# Mutating a nanobody against ribosomal protein bS6

The nanobody covers part of the β-sheet of small ribosomal subunit protein bS6 from Verrucomicrobiota, along with a neighbouring loop and helix. This surface mixes nonpolar and polar side chains with accessible backbone. All structures and outcomes here are computed, and no binding has been measured.

Target sequence: MTATASNYKATFILDTRGREESVDDLVEGLKAELASVGAEVTAVENIGRQDFVRTPDVKYTAGVYVQYDFTGSPETPAAVLEKLRLNKLVSHKMIQKA

Starting nanobody: QVKLEESGGGLVQAGGSLRLSCAASERISGDYAMAWFRQAPGAEREFVAVIRWLIGFPYYADSVKGRFTISRDNAKVTVYLQMNNLKREDTAVYFCAVKLDGDVILEDEYFDYWGQGTQVTVSS

This is the structural model for those sequences.
């Protein structure tokens, strides 16, 4: 059997403005979203709040950076981006092969 | 159609430094990303560093973290790669690339525009 699973790291920037949920709750919710498209999360790191150098919106000046390590197929990174395309919590998404 | 022009490559001794530049032919709108990839002889092209244009988020491959720094000059639509403490394994053709969408998969097949590459050779 040919192995097709690969390791990935996703970096998400969360826009937590106006949300009552804790960052931990938001992180767990996103973990479930990743699982729904076959991204098997193996680690989560809450990097924390970081200021932007330039802002896409004058009122959005910093975000919460979270990294997810996950395994999946070569199609999984694109599926994750599509799943989260309209998710307003996650303002920026970057996925790399680990 | 965006054209990318790399410069700054050359021959350098191990432990030395080089600074690569990549200039875009025209202004690019939105929250695009500019990245550096490299390809050693006989290898697949691999990710090196990326910066998101508006927020300024830099990220690096583990193999270059702490030695390379990516930066940008918004006024010129130019990205730089400062390469310090160069090693023989850094020898490669370095390519500049642009991804127009702000969401990025750091694999070469997902990038929209590519430069022609600039050779970096690190001698012992």
């Amino acid at each position: 059997m040919t192995a097709t699973a690969s390791n990935y790291k996703a970096t998400f920037i969360l826009d937590t403005r106006g949300r009552e949920e804790s960052v931990d709750d938001l992180v767990e919710g996103l973990k479930a979203e990743l699982a729904s498209v076959g991204a098997e999360v193996t680690a989560v790191e809450n990097i924390g709040r970081q200021d932007f150098v330039r802002t896409p919106d004058v009122k959005y000046t910093a975000g919460v950076y979270v990294q997810y390590d996950f395994t999946g197929s070569p199609e999984t990174p694109a599926a994750v981006l599509e799943k989260l395309r309209l998710n307003k919590l996650v303002s920026h998404k970057m996925i790399q092969k680990a | 159609q965006v054209k990318l022009e790399e410069s700054g490559g050359g021959l350098v001794q191990a432990g030395g430094s080089l600074r690569l530049s990549c200039a875009a032919s025209e202004r690019i709108s939105g929250d695009y990303a500019m990245a550096w990839f490299r390809q050693a002889p006989g290898a697949e092209r691999e990710f090196v560093a990326v910066i998101r244009w508006l927020i300024g988020f830099p990220y690096y491959a583990d193999s270059v973290k702490g030695r390379f720094t990516i930066s940008r000059d918004n006024a010129k639509v130019t990205v730089y790669l400062q390469m310090n403490n160069l090693k023989r394994e850094d020898t490669a053709v370095y390519f500049c690339a642009v991804k127009l969408d702000g969401d990025v998969i750091l694999e070469d097949e997902y990038f929209d525009y590519w430069g022609q590459g600039t050779q970096v050779t690190v001698s012992s």

Numbering runs sequentially along each chain rather than following an antibody scheme. At the start, the binder's CDR2 lies across the sheet and reaches the target loop from Phe52 to Pro56. CDR3 pairs with the target strand around Lys93 to Ile95 and touches the helix. Each variant is compared with the reference, the best design up to that point.

## Phe57 to Ile

Changing Phe57 to Ile in CDR2 leaves the ranking about the same. The phenyl ring rests against target Thr11, Tyr65 and Met94, whereas the smaller isoleucine reaches only Tyr65. Binder Arg52 gains a hydrogen bond to target His92, while binder Ile55 loses its backbone bond to target Val53. These shifts may offset one another, and the starting design remains the reference.

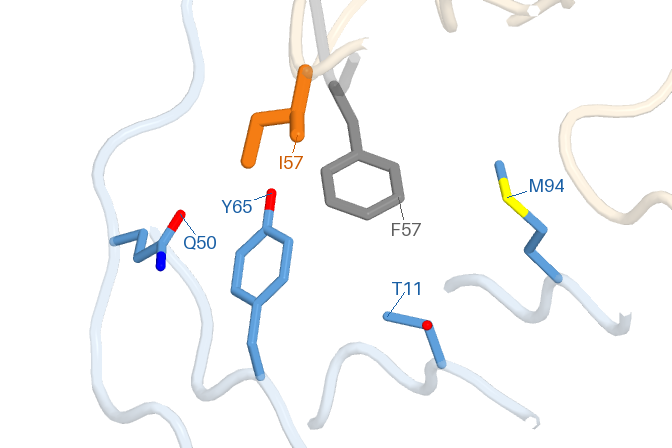
Phe57 to Ile, with the old side chain in gray, the new one in orange, and target Thr11, Gln50, Tyr65 and Met94 in blue. Each close-up shows one of several predicted models, with close polar atoms joined by dashes; the discussion ignores those that don't recur across predictions.

## Ile55 to Glu

Ile55 to Glu, also in CDR2, is predicted to improve binding. Isoleucine touches target Phe52 and His92. Glutamate keeps the Phe52 contact and the backbone bond to Val53, gives up His92, and reaches Ile13 and Tyr65, hydrogen-bonding to the latter. Its methylenes can lie against nonpolar groups while its carboxylate accepts a bond from the tyrosine hydroxyl, which plausibly explains the gain. Binder Val50 also comes against target Met94. Glu55 is carried forward.

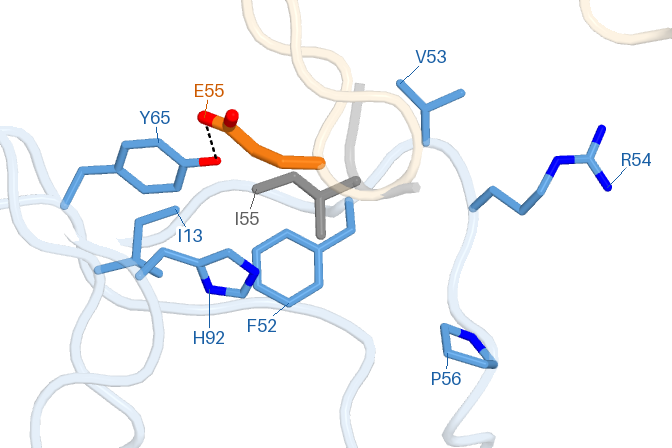
Ile55 to Glu, with target Ile13, Phe52, Val53, Arg54, Pro56, Tyr65 and His92.

## Phe57 to Tyr

The variant with Phe57 to Tyr ranks better and becomes the reference. With Glu55 in place, the phenylalanine leans only on target Tyr65, and tyrosine does the same. The added hydroxyl may suit a partly exposed site, but it makes no identified hydrogen bond, so the contacts do not explain the improvement.

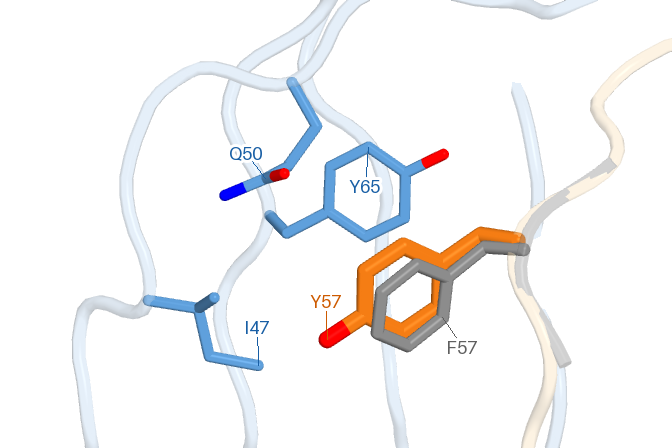
Phe57 to Tyr, with target Ile47, Gln50 and Tyr65.

## Val104 to Ile

In CDR3, Val104 to Ile is expected to enhance affinity. Both residues form backbone hydrogen bonds with target Lys93 and Ile95 and lie against Met94. Isoleucine keeps the β-branching that favors a strand, and its extra carbon may cover the methionine more fully. That is only an inference, since no new contact appears and binder Leu106 loses its packing against target Ile95. Ile104 joins the reference.

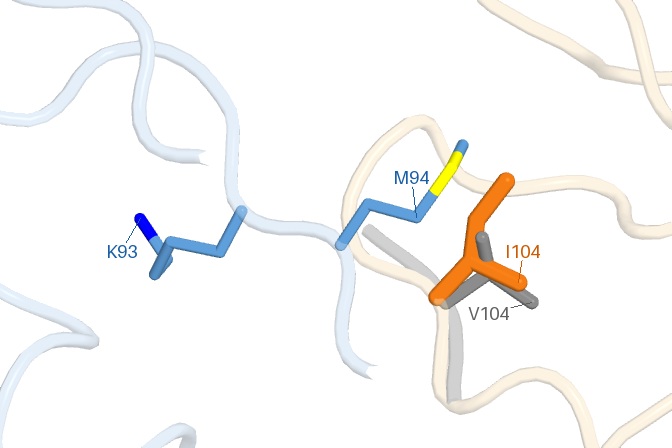
Val104 to Ile, with target Lys93 and Met94.

## Asp103 to Val

With Asp103 to Val in CDR3, the nanobody is predicted to bind much more weakly. The aspartate sits against target Lys93, forming a salt bridge with its side chain and a hydrogen bond with its backbone. Valine's side chain can do neither, which probably accounts for the drop, although the variant cannot be placed reliably enough to inspect its contacts. Asp103 stays.

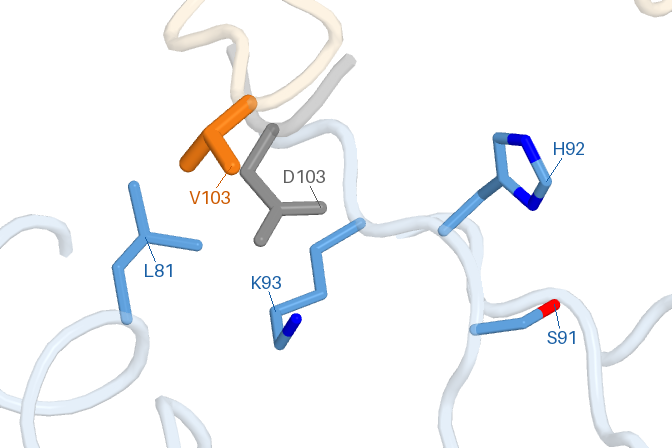
Asp103 to Val, with target Leu81, Ser91, His92 and Lys93.

## Tyr59 to Pro

Tyr59 to Pro in CDR2 ranks worse and is set aside. Tyrosine spans target Thr11 and Met94, but proline retains only Met94. Binder Arg52 also comes away from target His92 and Lys93, and binder Leu54 loses its backbone bond to target Arg54, although CDR2 makes new contacts with that loop. Proline is short and constrains the backbone, so it may alter how CDR2 sits.

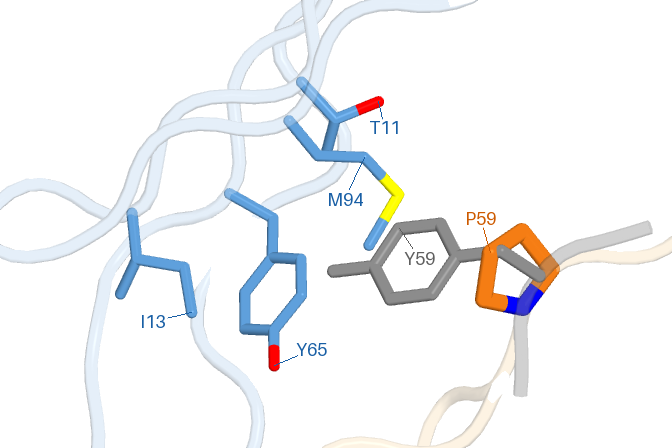
Tyr59 to Pro, with target Thr11, Ile13, Tyr65 and Met94.

## Tyr59 to Trp

Mutating Tyr59 to Trp is expected to reduce affinity. The indole keeps target Thr11 and Met94 and adds Tyr65, but binder Val50 leaves Met94, and the backbone of binder Tyr60 loses its hydrogen bond to target Gln96. The larger ring may gain its extra contact by displacing its neighbours. The reference keeps tyrosine.

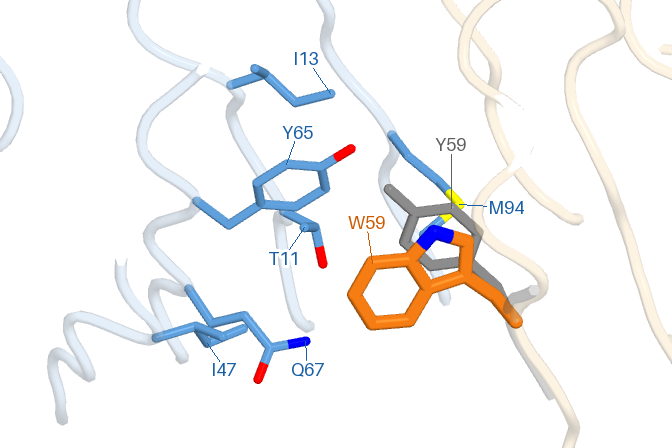
Tyr59 to Trp, with target Thr11, Ile13, Ile47, Tyr65, Gln67 and Met94.

## Leu106 to Arg

Leu106 to Arg in CDR3 is predicted to impair binding severely. Leucine nestles against target Met94 and Gln96 while its backbone pairs with Ile95. The arginine variant has no dependable modelled arrangement, so its contacts are unknown. A long, charged side chain probably fits poorly where a compact nonpolar one lies against the strand, and the mutation is dropped.

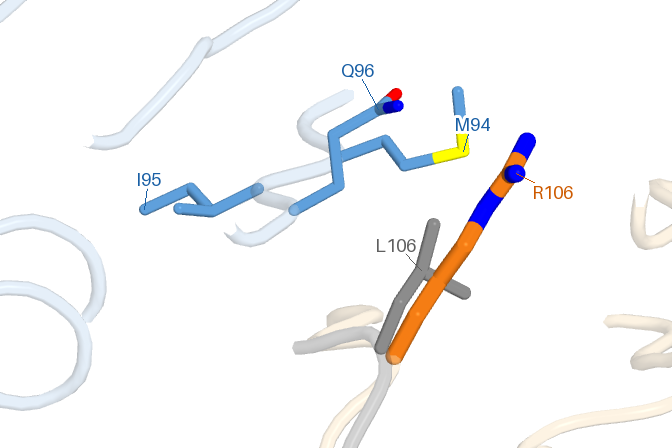
Leu106 to Arg, with target Met94, Ile95 and Gln96.

## Tyr59 to Leu

The Tyr59 to Leu variant ranks far worse and is not kept. Leucine still touches target Thr11 and Met94, so its own contacts do not explain the fall. Despite some new packing elsewhere, binder Val50 leaves target Met94, binder Arg52 loses its bond to the target Lys93 backbone, and binder Glu55 no longer lies against target Tyr65. All three replacements at position 59 disturb other contacts, suggesting that tyrosine's shape helps seat the whole of CDR2.

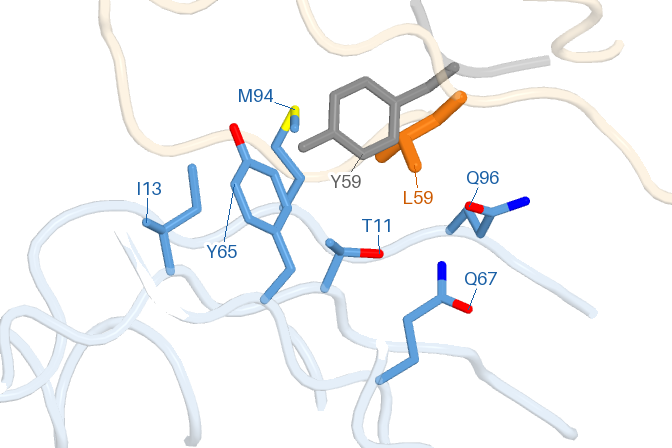
Tyr59 to Leu, with target Thr11, Ile13, Tyr65, Gln67, Met94 and Gln96.

## Ile105 to Asn

Ile105 to Asn in CDR3 is predicted to weaken binding. Isoleucine covers Pro77, Ala78 and Leu81 on the target helix, while asparagine keeps only Leu81. A polar amide is probably a poor match for this nonpolar patch, and a new hydrogen bond from binder Glu107 to target Tyr8 does not make up the difference. Ile105 is retained.

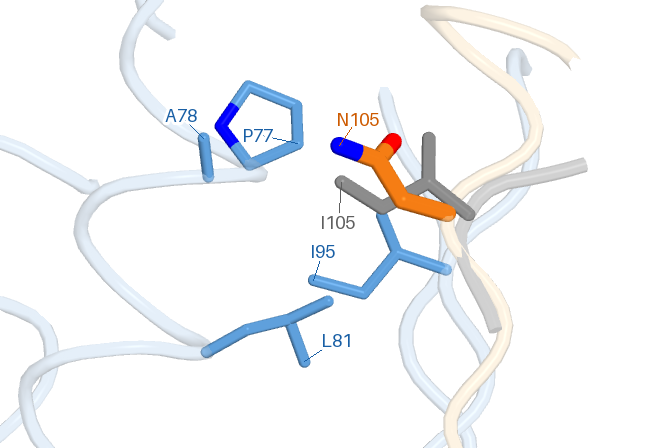
Ile105 to Asn, with target Pro77, Ala78, Leu81 and Ile95.

## Arg52 to Leu

A large reduction in affinity is expected from Arg52 to Leu in CDR2. Arginine lies along target His92 and hydrogen-bonds to the Lys93 backbone, whereas leucine only grazes Ile13. Binder Val50 also loses target Met94, and binder Tyr59 trades target Thr11 for Gln96. The site seems to need arginine's reach and its ability to donate a hydrogen bond, so the reference is unchanged.

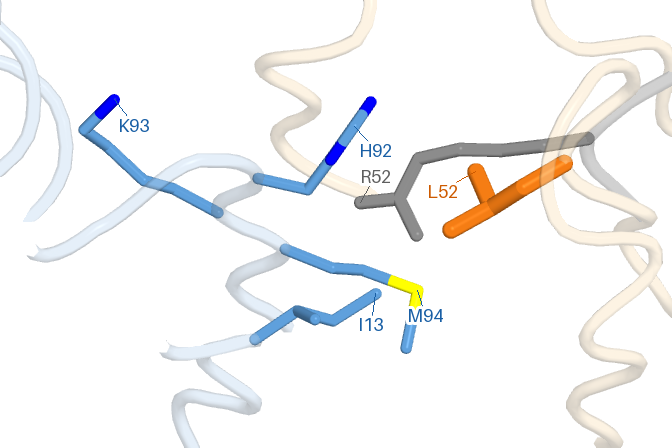
Arg52 to Leu, with target Ile13, His92, Lys93 and Met94.

## Leu54 to Phe

With Leu54 to Phe in CDR2, the design is predicted to bind more tightly. Leucine touches target Arg54 and Pro56 and pairs with the Arg54 backbone. Phenylalanine keeps all of this, extends to target Ile13, Phe52 and His92, and adds a backbone bond to Val53. Binder Glu55 gives up its own Ile13 contact and Val53 bond, so part of the change is a handover. The broad ring probably fills the space between the target's loop and sheet better. This variant becomes the reference.

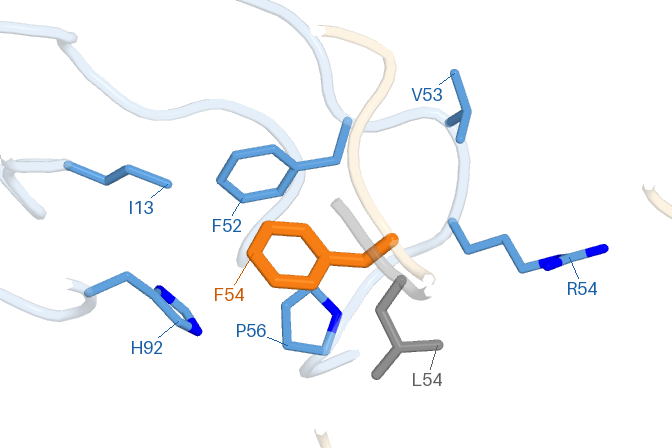
Leu54 to Phe, with target Ile13, Phe52, Val53, Arg54, Pro56 and His92.

## Gly56 to Lys

Gly56 to Lys in CDR2 makes no clear difference to predicted binding. Glycine just brushes target Val53, and lysine makes fuller contact with it. Meanwhile binder Arg52, Phe54 and Tyr57 lose their packing with target His92, Pro56 and Ile47, respectively. The position appears to have room for a long side chain without profiting from it, and glycine stays.

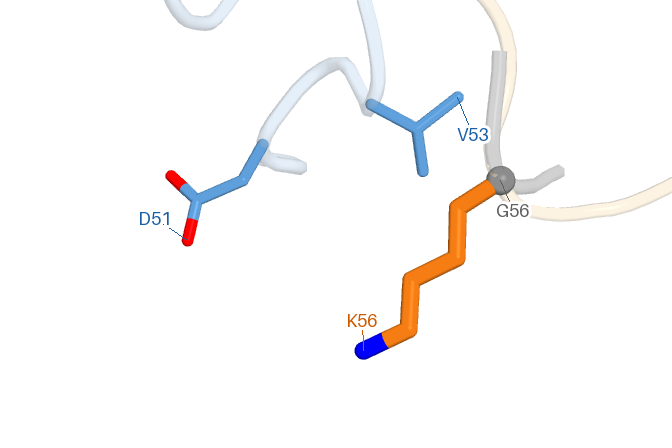
Gly56 to Lys, with target Asp51 and Val53.

## Val50 to Phe

Val50 to Phe in CDR2 ranks much worse. Valine sits against target Met94, yet the larger phenylalanine hardly reaches it, and binder Arg52 loses its Met94 contact as well. The ring probably cannot fit where valine does and disturbs the packing around the methionine. The mutation is not carried forward.

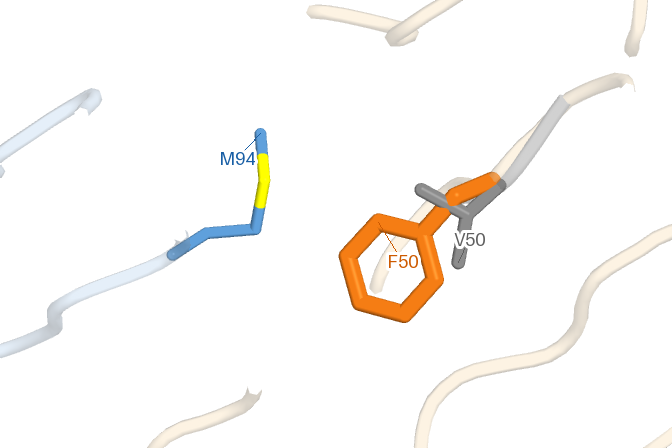
Val50 to Phe, with target Met94.

## Asp103 to Leu

Asp103 to Leu is expected to reduce affinity sharply, and the reference stands. As with valine, no trustworthy model of the complex emerges. Leucine resembles aspartate in shape, but its side chain offers target Lys93 neither a salt bridge nor a hydrogen bond. Together, the two variants suggest that the carboxylate is what matters here.

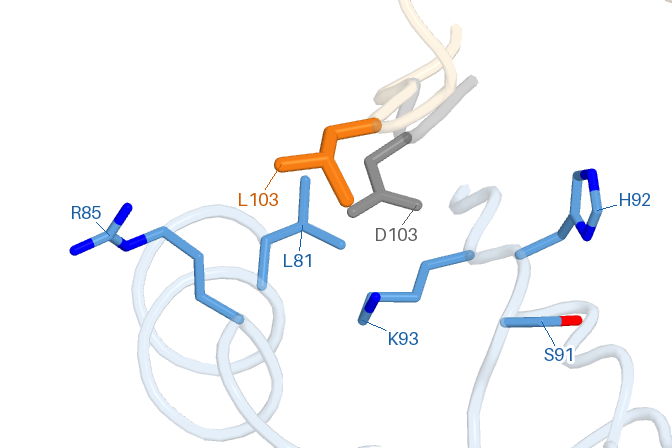
Asp103 to Leu, with target Leu81, Arg85, Ser91, His92 and Lys93.

## Leu106 to Phe

Leu106 to Phe is predicted to impair binding greatly and is discarded. Like leucine in the current reference, phenylalanine touches target Met94, Ile95 and Gln96 and pairs with the Ile95 backbone. The losses are in CDR2, where binder Val50 and Arg52 leave target Met94 and Arg52 no longer bonds to the target Lys93 backbone. Since both arginine and phenylalanine fare badly, the limit may be size, with extra bulk prying CDR2 from the strand.

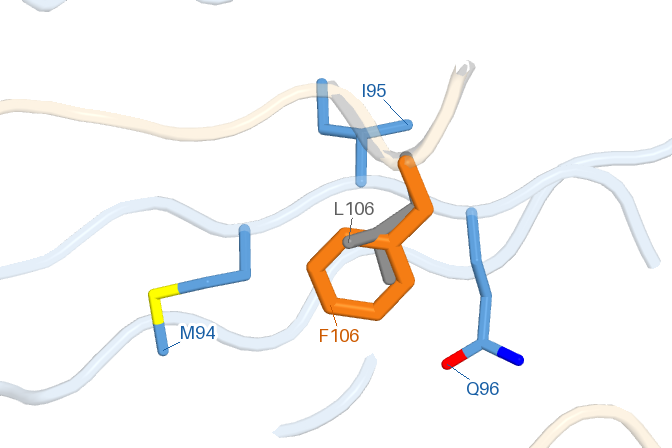
Leu106 to Phe, with target Met94, Ile95 and Gln96.

## The final design

The best design combines Leu54 to Phe, Ile55 to Glu, Phe57 to Tyr and Val104 to Ile. It ranks far better than the start, and its interface is predicted with confidence.

Final sequence: QVKLEESGGGLVQAGGSLRLSCAASERISGDYAMAWFRQAPGAEREFVAVIRWFEGYPYYADSVKGRFTISRDNAKVTVYLQMNNLKREDTAVYFCAVKLDGDIILEDEYFDYWGQGTQVTVSS

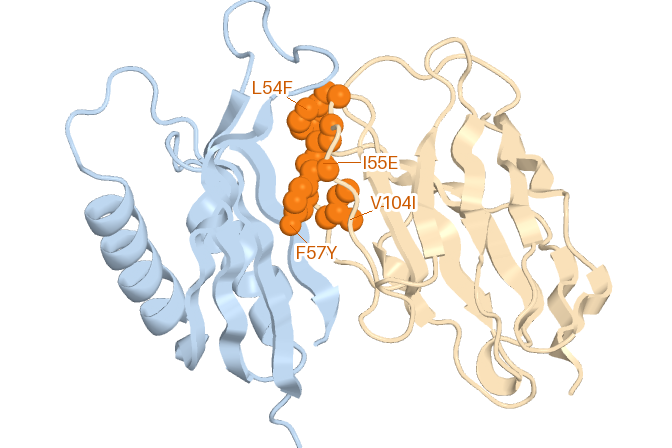
The whole final complex, with the target in pale blue, the binder in pale orange, and side chains that differ from the start as orange spheres.

## What this target wants from a binder

The predictions favor a binder that grips the target strand from His92 to Gln96 with both CDR2 and CDR3. In CDR3, that means Asp103 to engage target Lys93, Ile104 and Leu106 to pair with the strand and cover Met94, and a nonpolar Ile105 against the helix. In CDR2, it means a small Val50 and a Tyr59 beside target Met94, with Arg52 reaching the Lys93 backbone.

Most of the predicted gains lie at the tip of CDR2. They favor an aromatic Phe54 between the target's loop and sheet, Glu55 to hydrogen-bond with target Tyr65, and Tyr57 resting against that same ring. Binder position 56 tolerates lysine without benefit.

The predictions argue against nonpolar replacements for binder Asp103 or Arg52, a polar side chain at 105, extra bulk at 50 or 106, and proline, leucine or tryptophan at 59. A mutation that keeps or adds contacts of its own can still rank worse, so each one is best judged by what happens to its neighbours too, especially those around target Met94.